# Shaping a minibinder against aminopeptidase N

The target was aminopeptidase N from Alphaproteobacteria, possibly a single domain of it.

Target sequence: MIGSFANGNPTGFNRKDGAGYELLADCALRIDKFNPNMAARLLGAFESWRILEPGRQARAKASLEGLANAELSNDSYEIVSKTLGDE

Starting minibinder: DSDDDDADAIEKAFDEFLDENVDVIESILKKLDDQDPDGPLDPEINKKIMELIEKMEDFLEKVKKMK

Predicted starting complex, target first:
């Protein structure tokens, strides 16, 4: 059982609900403190968030908004701002 | 419904990326907790992050071809 759907789910994480975007956002935020260029490249995963189904779209958007309120490097903040809906 | 098909394909590709890399991502997060915030990034952690980025860029290339 564990080796199937739930093997990578130690925290009740359900990637089909968009929790993977939260994981990547946390990862990028923590990498940003050491290497903003790497963090910005990982944030590329959010580029297509607007075309996702509504549940995932909402989770991806919330993750980006959380990043925008966090202490980011200029490089990562610029990516987050553009991805969320610049202008 | 081609827009629905595109969203499904992107979501499936993302889930596959996560399935392949969740252990690496969690390993990176754990190692970053132990990393000295004032010191340079540990080369082993840096290598793992670069590997993750390569996999991410493979995923992004697939997404570009879907759009």
């Amino acid at each position: 059982m564990i080796g199937s759907f739930a093997n990578g789910n130690p925290t009740g994480f359900n990637r089909k609900d968009g929790a993977g975007y939260e994981l990547l956002a946390d990862c990028a935020l923590r990498i940003d403190k050491f290497n903003p260029n790497m963090a910005a490249r990982l944030l590329g995963a959010f580029e297509s968030w607007r075309i996702l189904e509504p549940g995932r779209q909402a989770r991806a958007k919330a993750s980006l908004e959380g990043l925008a309120n966090a202490e980011l490097s200029n490089d990562s903040y610029e990516i987050v701002s553009k991805t969320l809906g610049d202008e | 419904d081609s827009d629905d098909d595109d969203a499904d394909a992107i979501e499936k590709a993302f889930d596959e990326f996560l399935d392949e890399n969740v252990d690496v991502i969690e390993s990176i997060l754990k190692k970053l907790d132990d990393q000295d915030p004032d010191g340079p990034l540990d080369p082993e952690i840096n290598k793992k992050i670069m590997e993750l980025i390569e996999k991410m860029e493979d995923f992004l290339e697939k997404v570009k071809k879907m759009k």

Every structure and outcome here was predicted by computer, and none was tested in the laboratory.

## Trial 1: A7->S + L41->M

We began with binder A7, which grazed target I51 from helix 1, and loop residue L41, which rested against target F34. The variant ranked worse than its parent, the starting design. Both replacements kept those contacts, but the binder lost others with target R15 and L24, for no evident reason.

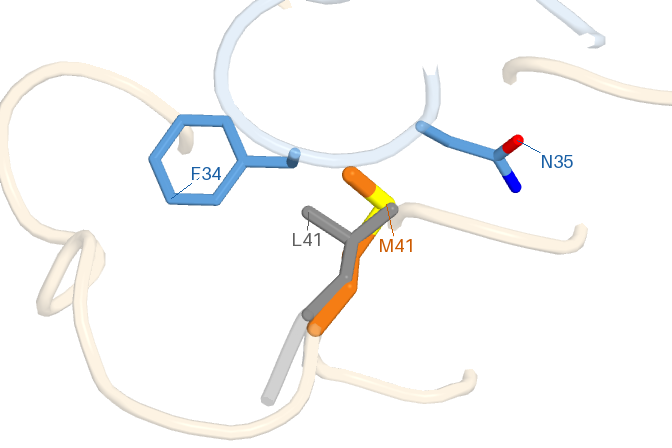
L41->M near target F34 and N35, with the old side chain gray, the new one orange and target residues blue. These views use one predicted model apiece and draw its polar contacts as dashes; the discussion ignores those that don't recur across predictions.

## Trial 2: F14->M + L60->M

In binder helix 1, F14 lay against target G20, Y21 and L24, while L60 in helix 2 met target G44. The modelled interaction got weaker. M14 retained only target Y21, and M60 merely skimmed the surface. A flexible chain probably covered this patch less well than a flat ring.

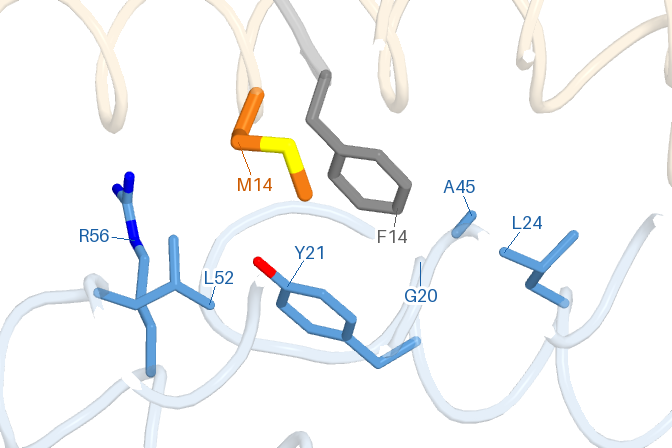
F14->M among target G20, Y21 and L24.

## Trial 3: L29->E + L32->F

Further along helix 1, L29 covered target L23, D26, C27 and R30, and L32 met target R30 and F34. The pair was computed to be strongly unfavorable. Although F32 added target I31, E29 left target L23 and brought its negative charge close to target D26, suggesting repulsion.

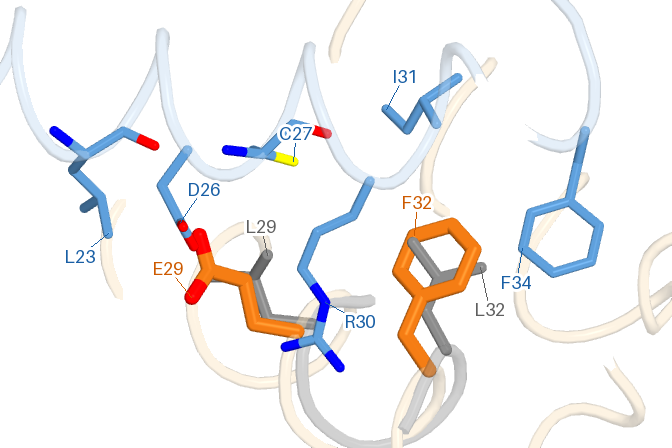
L29->E + L32->F facing target D26, R30 and F34.

## Trial 4: E11->R + D15->K + I25->R

All these positions lay in helix 1. E11 and D15 formed salt bridges with target R56, and I25 touched target L23. This variant ranked far worse, and its placement on the target was uncertain. Positive charges facing an arginine, or replacing a hydrophobic contact, were plausible causes.

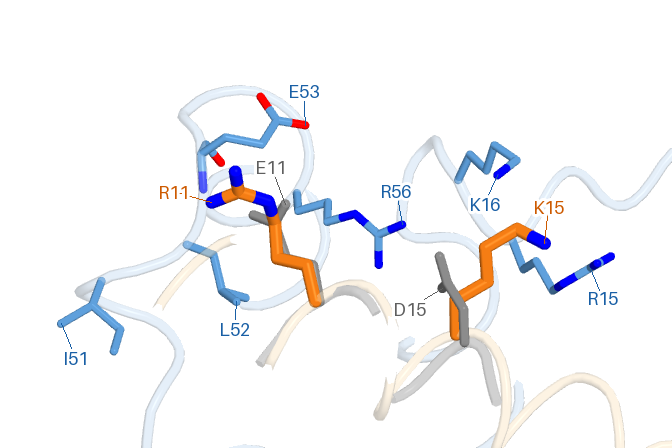
E11->R + D15->K laid onto the parent's pose, near target E53 and R56.

## Trial 5: L18->Q + N46->K + I53->T

Binder L18, in helix 1, contacted target R15 and G20. In helix 2, N46 brushed target N35 and M38, while I53 nestled against target M38, R41 and L42. The result was expected to be a much weaker binder, with no reliable docking position. Trading hydrophobic side chains for polar ones may have undermined both helices' contacts.

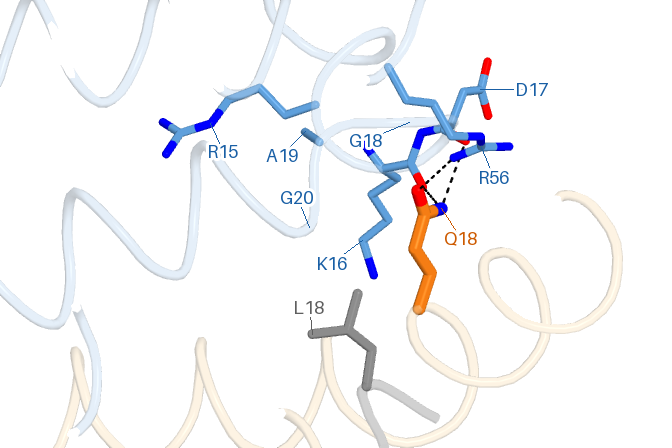
L18->Q near target R15 and G20.

## Trial 6: E11->T + M56->K

Besides pairing with target R56, binder E11 hydrogen-bonded to the backbone of target E53, close to that residue's negative charge. M56, in helix 2, touched target L24, L42 and A45. The modelled interaction got stronger, and this variant became the parent.

T11 kept the backbone bond without the like charge. K56 still lay along target L42 and A45 and added a hydrogen bond to the backbone of target R41. Binder F14 also gained target A45, F46 and L52. Any of these might have helped.

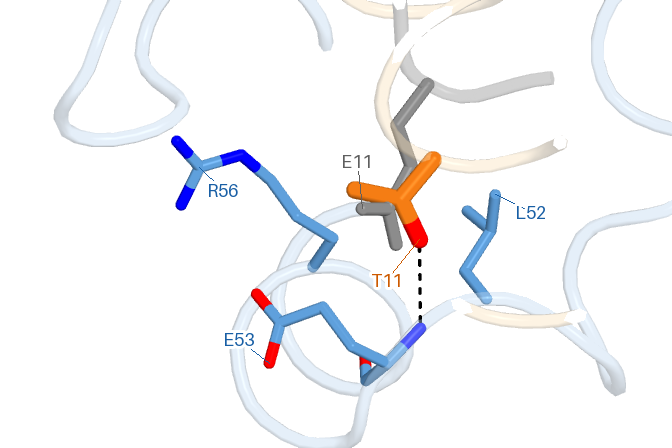
E11->T beside target L52, E53 and R56.

## Trial 7: I10->L + L32->H + F59->L

In helix 1, I10 touched target I51, and L32 spanned target R30, I31 and F34. F59, in helix 2, covered target A45. The combination ranked far worse. L10 held its contact, but the more polar H32 lost target I31, and L59 had no lasting partner. Reduced hydrophobic coverage was a likely cause.

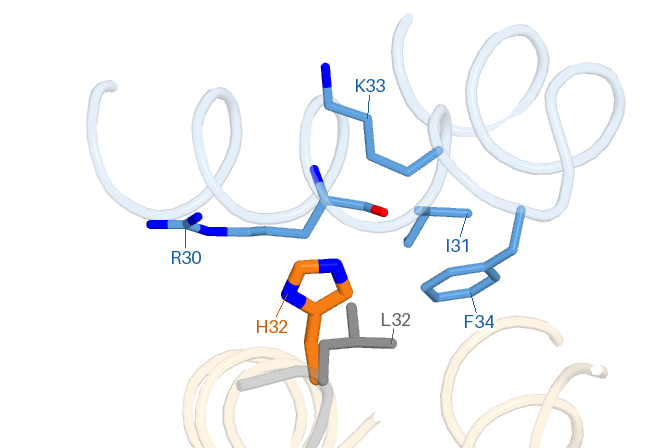
L32->H near target R30, I31 and F34.

## Trial 8: A7->G + F14->V + D36->E

Binder F14 now met target Y21, A45, F46 and L52. A7 only grazed target I51 and E53, as loop residue D36 did target F34. These substitutions were computed to be unfavorable. The light contacts survived, but V14 lost target A45 and F46, apparently too short to reach them.

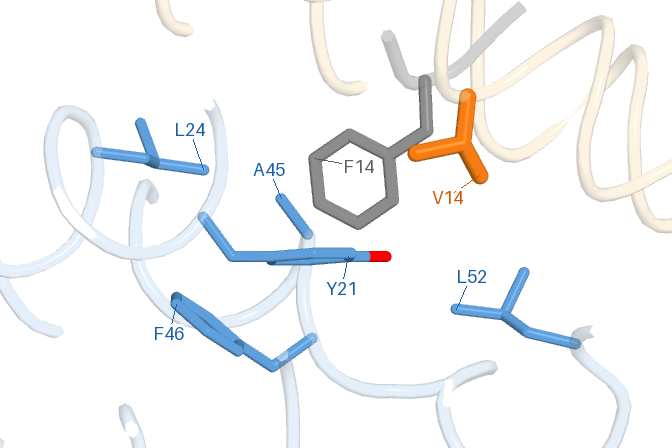
F14->V among target Y21, A45, F46 and L52.

## Trial 9: D33->R + I49->R + L60->M

Binder D33, in helix 1, formed a salt bridge with target R30. In helix 2, I49 sat against target I31 and M38, and L60 against target E47. The variant ranked far worse and could not be placed with confidence. R33 might have repelled target R30, and R49 probably suited its hydrophobic neighbors poorly.

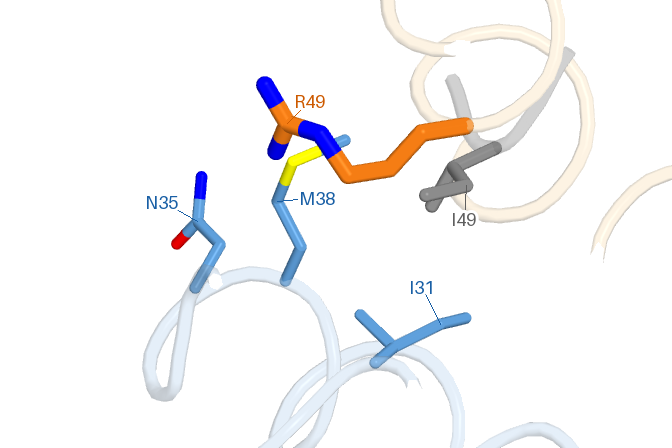
I49->R laid onto the parent's pose, near target I31 and M38.

## Trial 10: V22->D + L29->Y + L60->M

Binder V22, in helix 1, touched target R15. L29 covered target L23, D26, C27 and R30, and L60 met target E47. The ranking was essentially unchanged, so the parent stayed. Y29 gave up target L23 but hydrogen-bonded to target R30, M60 added target G44, and D22 made only glancing contacts. Gains and losses may have cancelled.

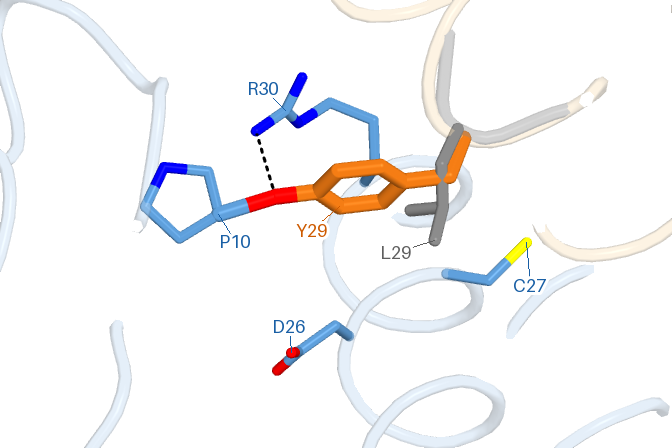
L29->Y near target D26, C27 and R30, with the old binder laid onto the new pose.

## Trial 11: I25->L + D36->N + I53->L

Binder I25 rested on target L23 and C27, D36 skimmed target F34, and I53 met target M38, R41 and L42. The modelled interaction held about level, and the parent was retained. L25 added target L24, while the other replacements kept their partners, as such similar side chains might.

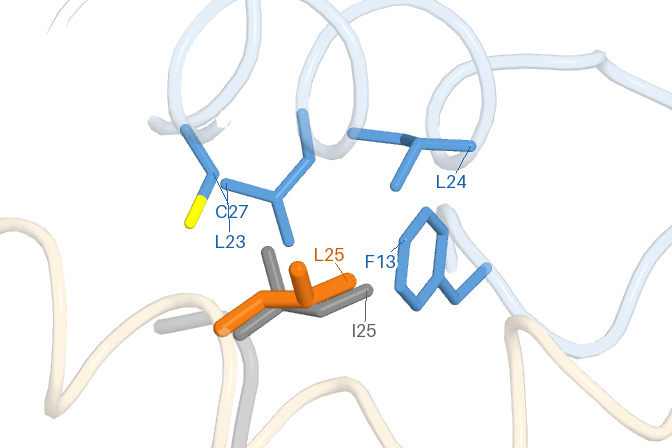
I25->L beside target L23, L24 and C27.

## Trial 12: F14->L + I49->F + F59->A

Binder F14 occupied the patch around target Y21 and F46, I49 touched target I31 and M38, and F59 covered target A45. This design was expected to be a weaker binder. F49 reached further, to target C27 and L42, but L14 only brushed the target and A59 lost steady contact. Removing those rings probably outweighed the gain.

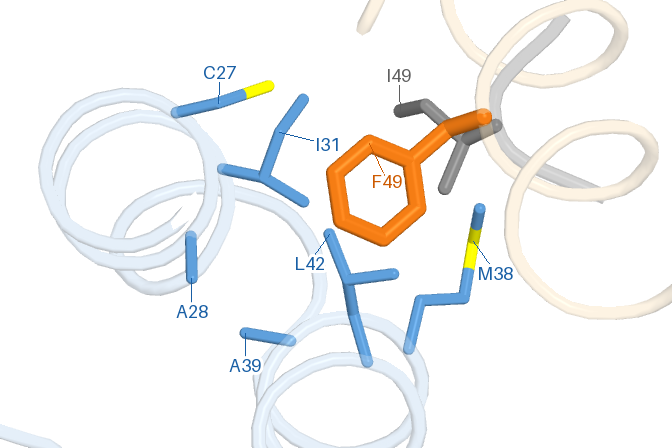
I49->F among target C27, I31, M38 and L42.

## Trial 13: D8->R + E26->R + L29->I

Along helix 1, D8 had no consistent partner, E26 paired with target R15 and touched target L23, and L29 covered target L23, D26, C27 and R30. The set was computed to be favorable and became the new parent.

R8 lightly touched target E53, R26 lost the salt bridge, and I29 left target D26. These contacts did not explain the gain, though added positive charge near target acids might have contributed.

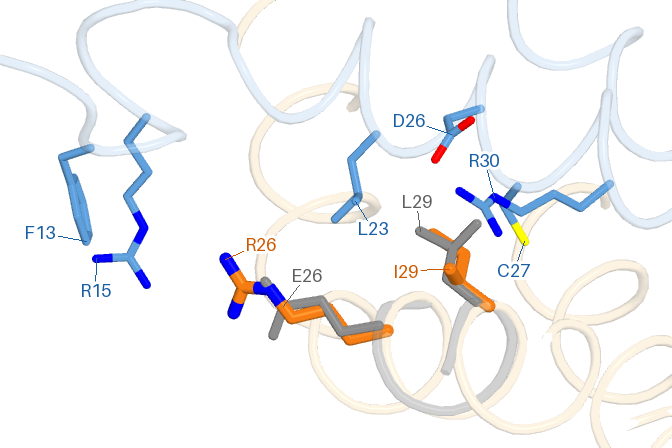
L29->I + E26->R near target R15, L23, C27 and R30.

## Trial 14: P37->Y + K56->D + V63->I

Loop residue P37 grazed target F34, and V63, in helix 2, grazed target S48. Binder K56 bonded to the backbone of target R41. The variant ranked far worse, with no trustworthy binding position. A short aspartate could hardly replace lysine as a hydrogen-bond donor, though losing the proline might also have disturbed the loop.

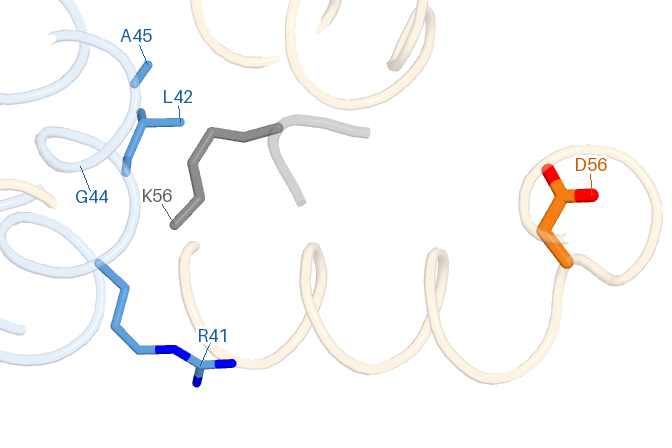
K56->D laid onto the parent's pose, near target R41, L42 and A45.

## Trial 15: I25->T + D33->E + L52->Y

Binder I25 met target L23 and C27, D33 paired with target R30, and L52, in helix 2, touched target L42. The variant ranked about level with the parent and was not kept. T25 held both contacts, E33 preserved the salt bridge, and Y52 added target L24. These positions seemed to tolerate changes in size.

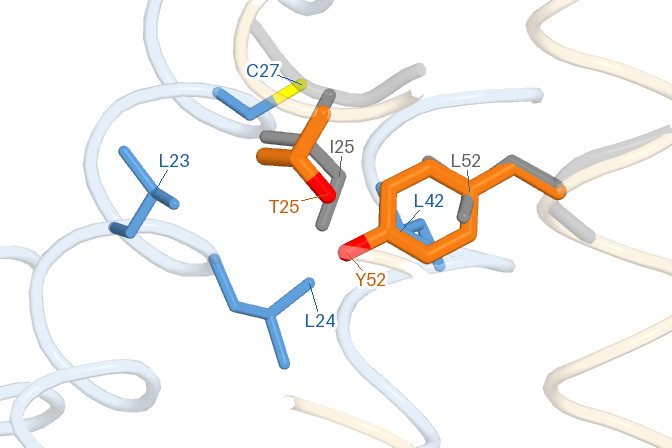
I25->T + L52->Y near target L23, L24, C27 and L42.

## Trial 16: D19->S + I25->M + K67->Q

In helix 1, D19 formed a salt bridge with target R15, and I25 touched target L23 and C27. The terminal K67 had no regular partner. The result was expected to be a stronger binder and took over as parent.

S19 gave up the bridge, M25 added target L24, Q67 brushed target I51, and binder R8 settled against target E53. Better packing might have helped, but leucine had also reached target L24 in trial 11 without an overall gain.

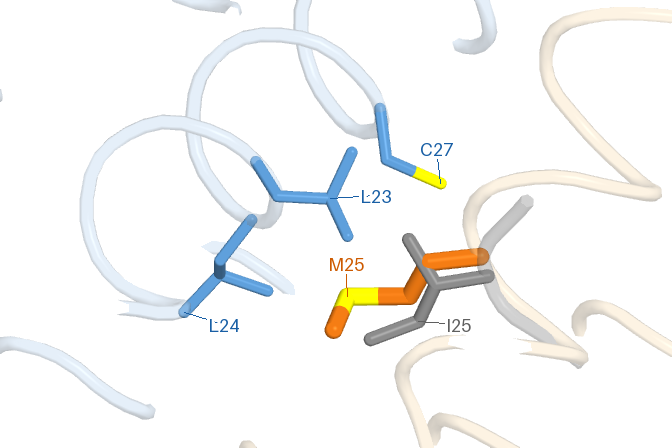
I25->M against target L23, L24 and C27.

## Trial 17: T11->W + L41->Y

Binder T11 hydrogen-bonded to the backbone of target E53, and L41 leaned on target F34. The modelled interaction got weaker. Y41 kept its partner, but W11 lost the backbone bond, and binder R8 and D15 lost their links to target E53 and Y21. The bulky ring probably disrupted this polar cluster.

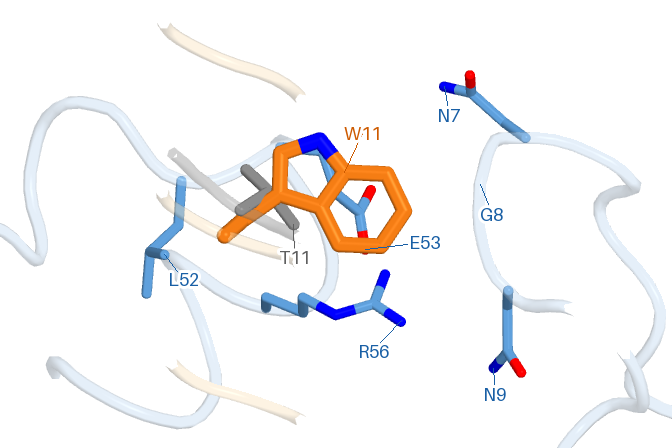
T11->W near target L52, E53 and R56.

## Trial 18: D36->K + D38->G + L60->M

In the binder's loop, D36 skimmed target F34, while D38 made no sustained contact. L60 met target E47. The substitutions were computed to be roughly neutral, leaving the parent in place. G38 formed a backbone hydrogen bond with target K33 and M60 added target G44, perhaps offset by binder R8 losing its salt bridge to target E53.

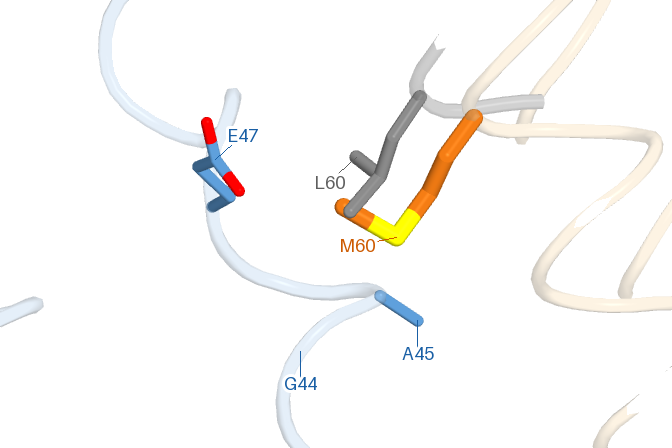
L60->M near target G44, A45 and E47.

## Trial 19: A7->Y + L60->H + V63->S

Binder A7 lightly touched target I51 and E53, L60 rested on target E47, and V63 brushed target S48. This variant ranked worse. Y7 spread across target I51, L52 and E53, while H60 and S63 hydrogen-bonded to their partners. However, binder R8 lost target E53 and binder I53 lost target L42, so the new contacts may have displaced more useful ones.

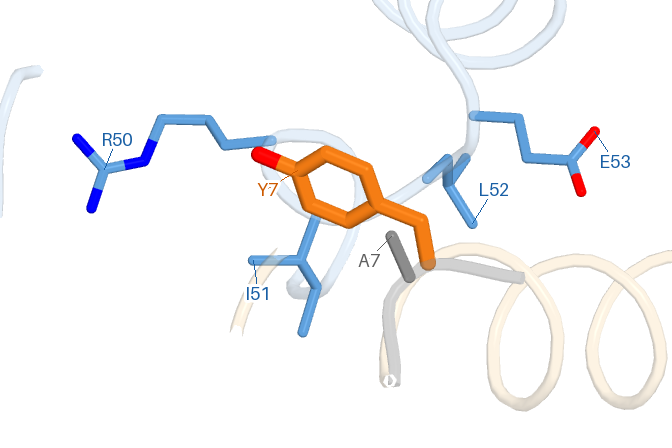
A7->Y beside target I51, L52 and E53.

## What the predictions favor

The best design came from trial 16 and carried D8->R + T11 and K56 from earlier parents, with the full set being D8->R + E11->T + D19->S + I25->M + E26->R + L29->I + M56->K + K67->Q. It ranked far better than the start, with a confidently predicted interface.

Final sequence: DSDDDDARAITKAFDEFLSENVDVMRSIIKKLDDQDPDGPLDPEINKKIMELIEKKEDFLEKVKKMQ

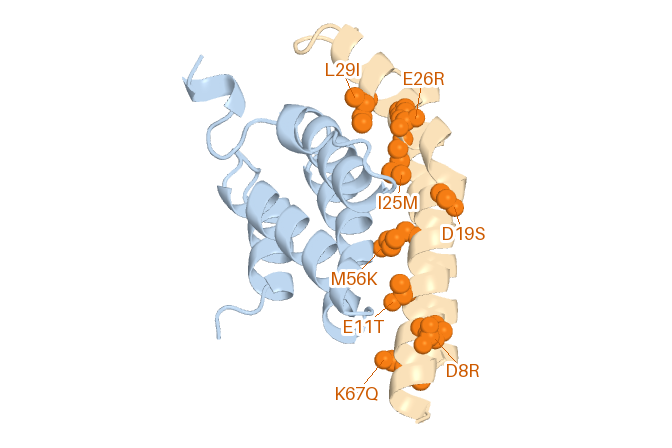
The final complex, with the target pale blue, the binder pale orange and side chains that differ from the start as orange spheres.

Because substitutions always came in groups, the lessons for individual positions remained inferences. The predictions favored broad hydrophobic coverage, with binder F14 against target Y21, F46 and L52, and L18, M25, I29 and L32 along the target helix from G20 to F34. From the binder's second helix, I49, I53 and F59 covered target M38, L42 and A45. Every variant that replaced F14 or F59 ranked worse.

Polar contacts were favored where they matched the target: binder acids at 15 and 33 for target R56 and R30, arginine at 8 for target E53, and threonine at 11 and lysine at 56 for the target's backbone. The predictions argued against like charges facing each other, bulky rings at binder positions 7 and 11, and polar replacements at 18, 32, 49 and 53.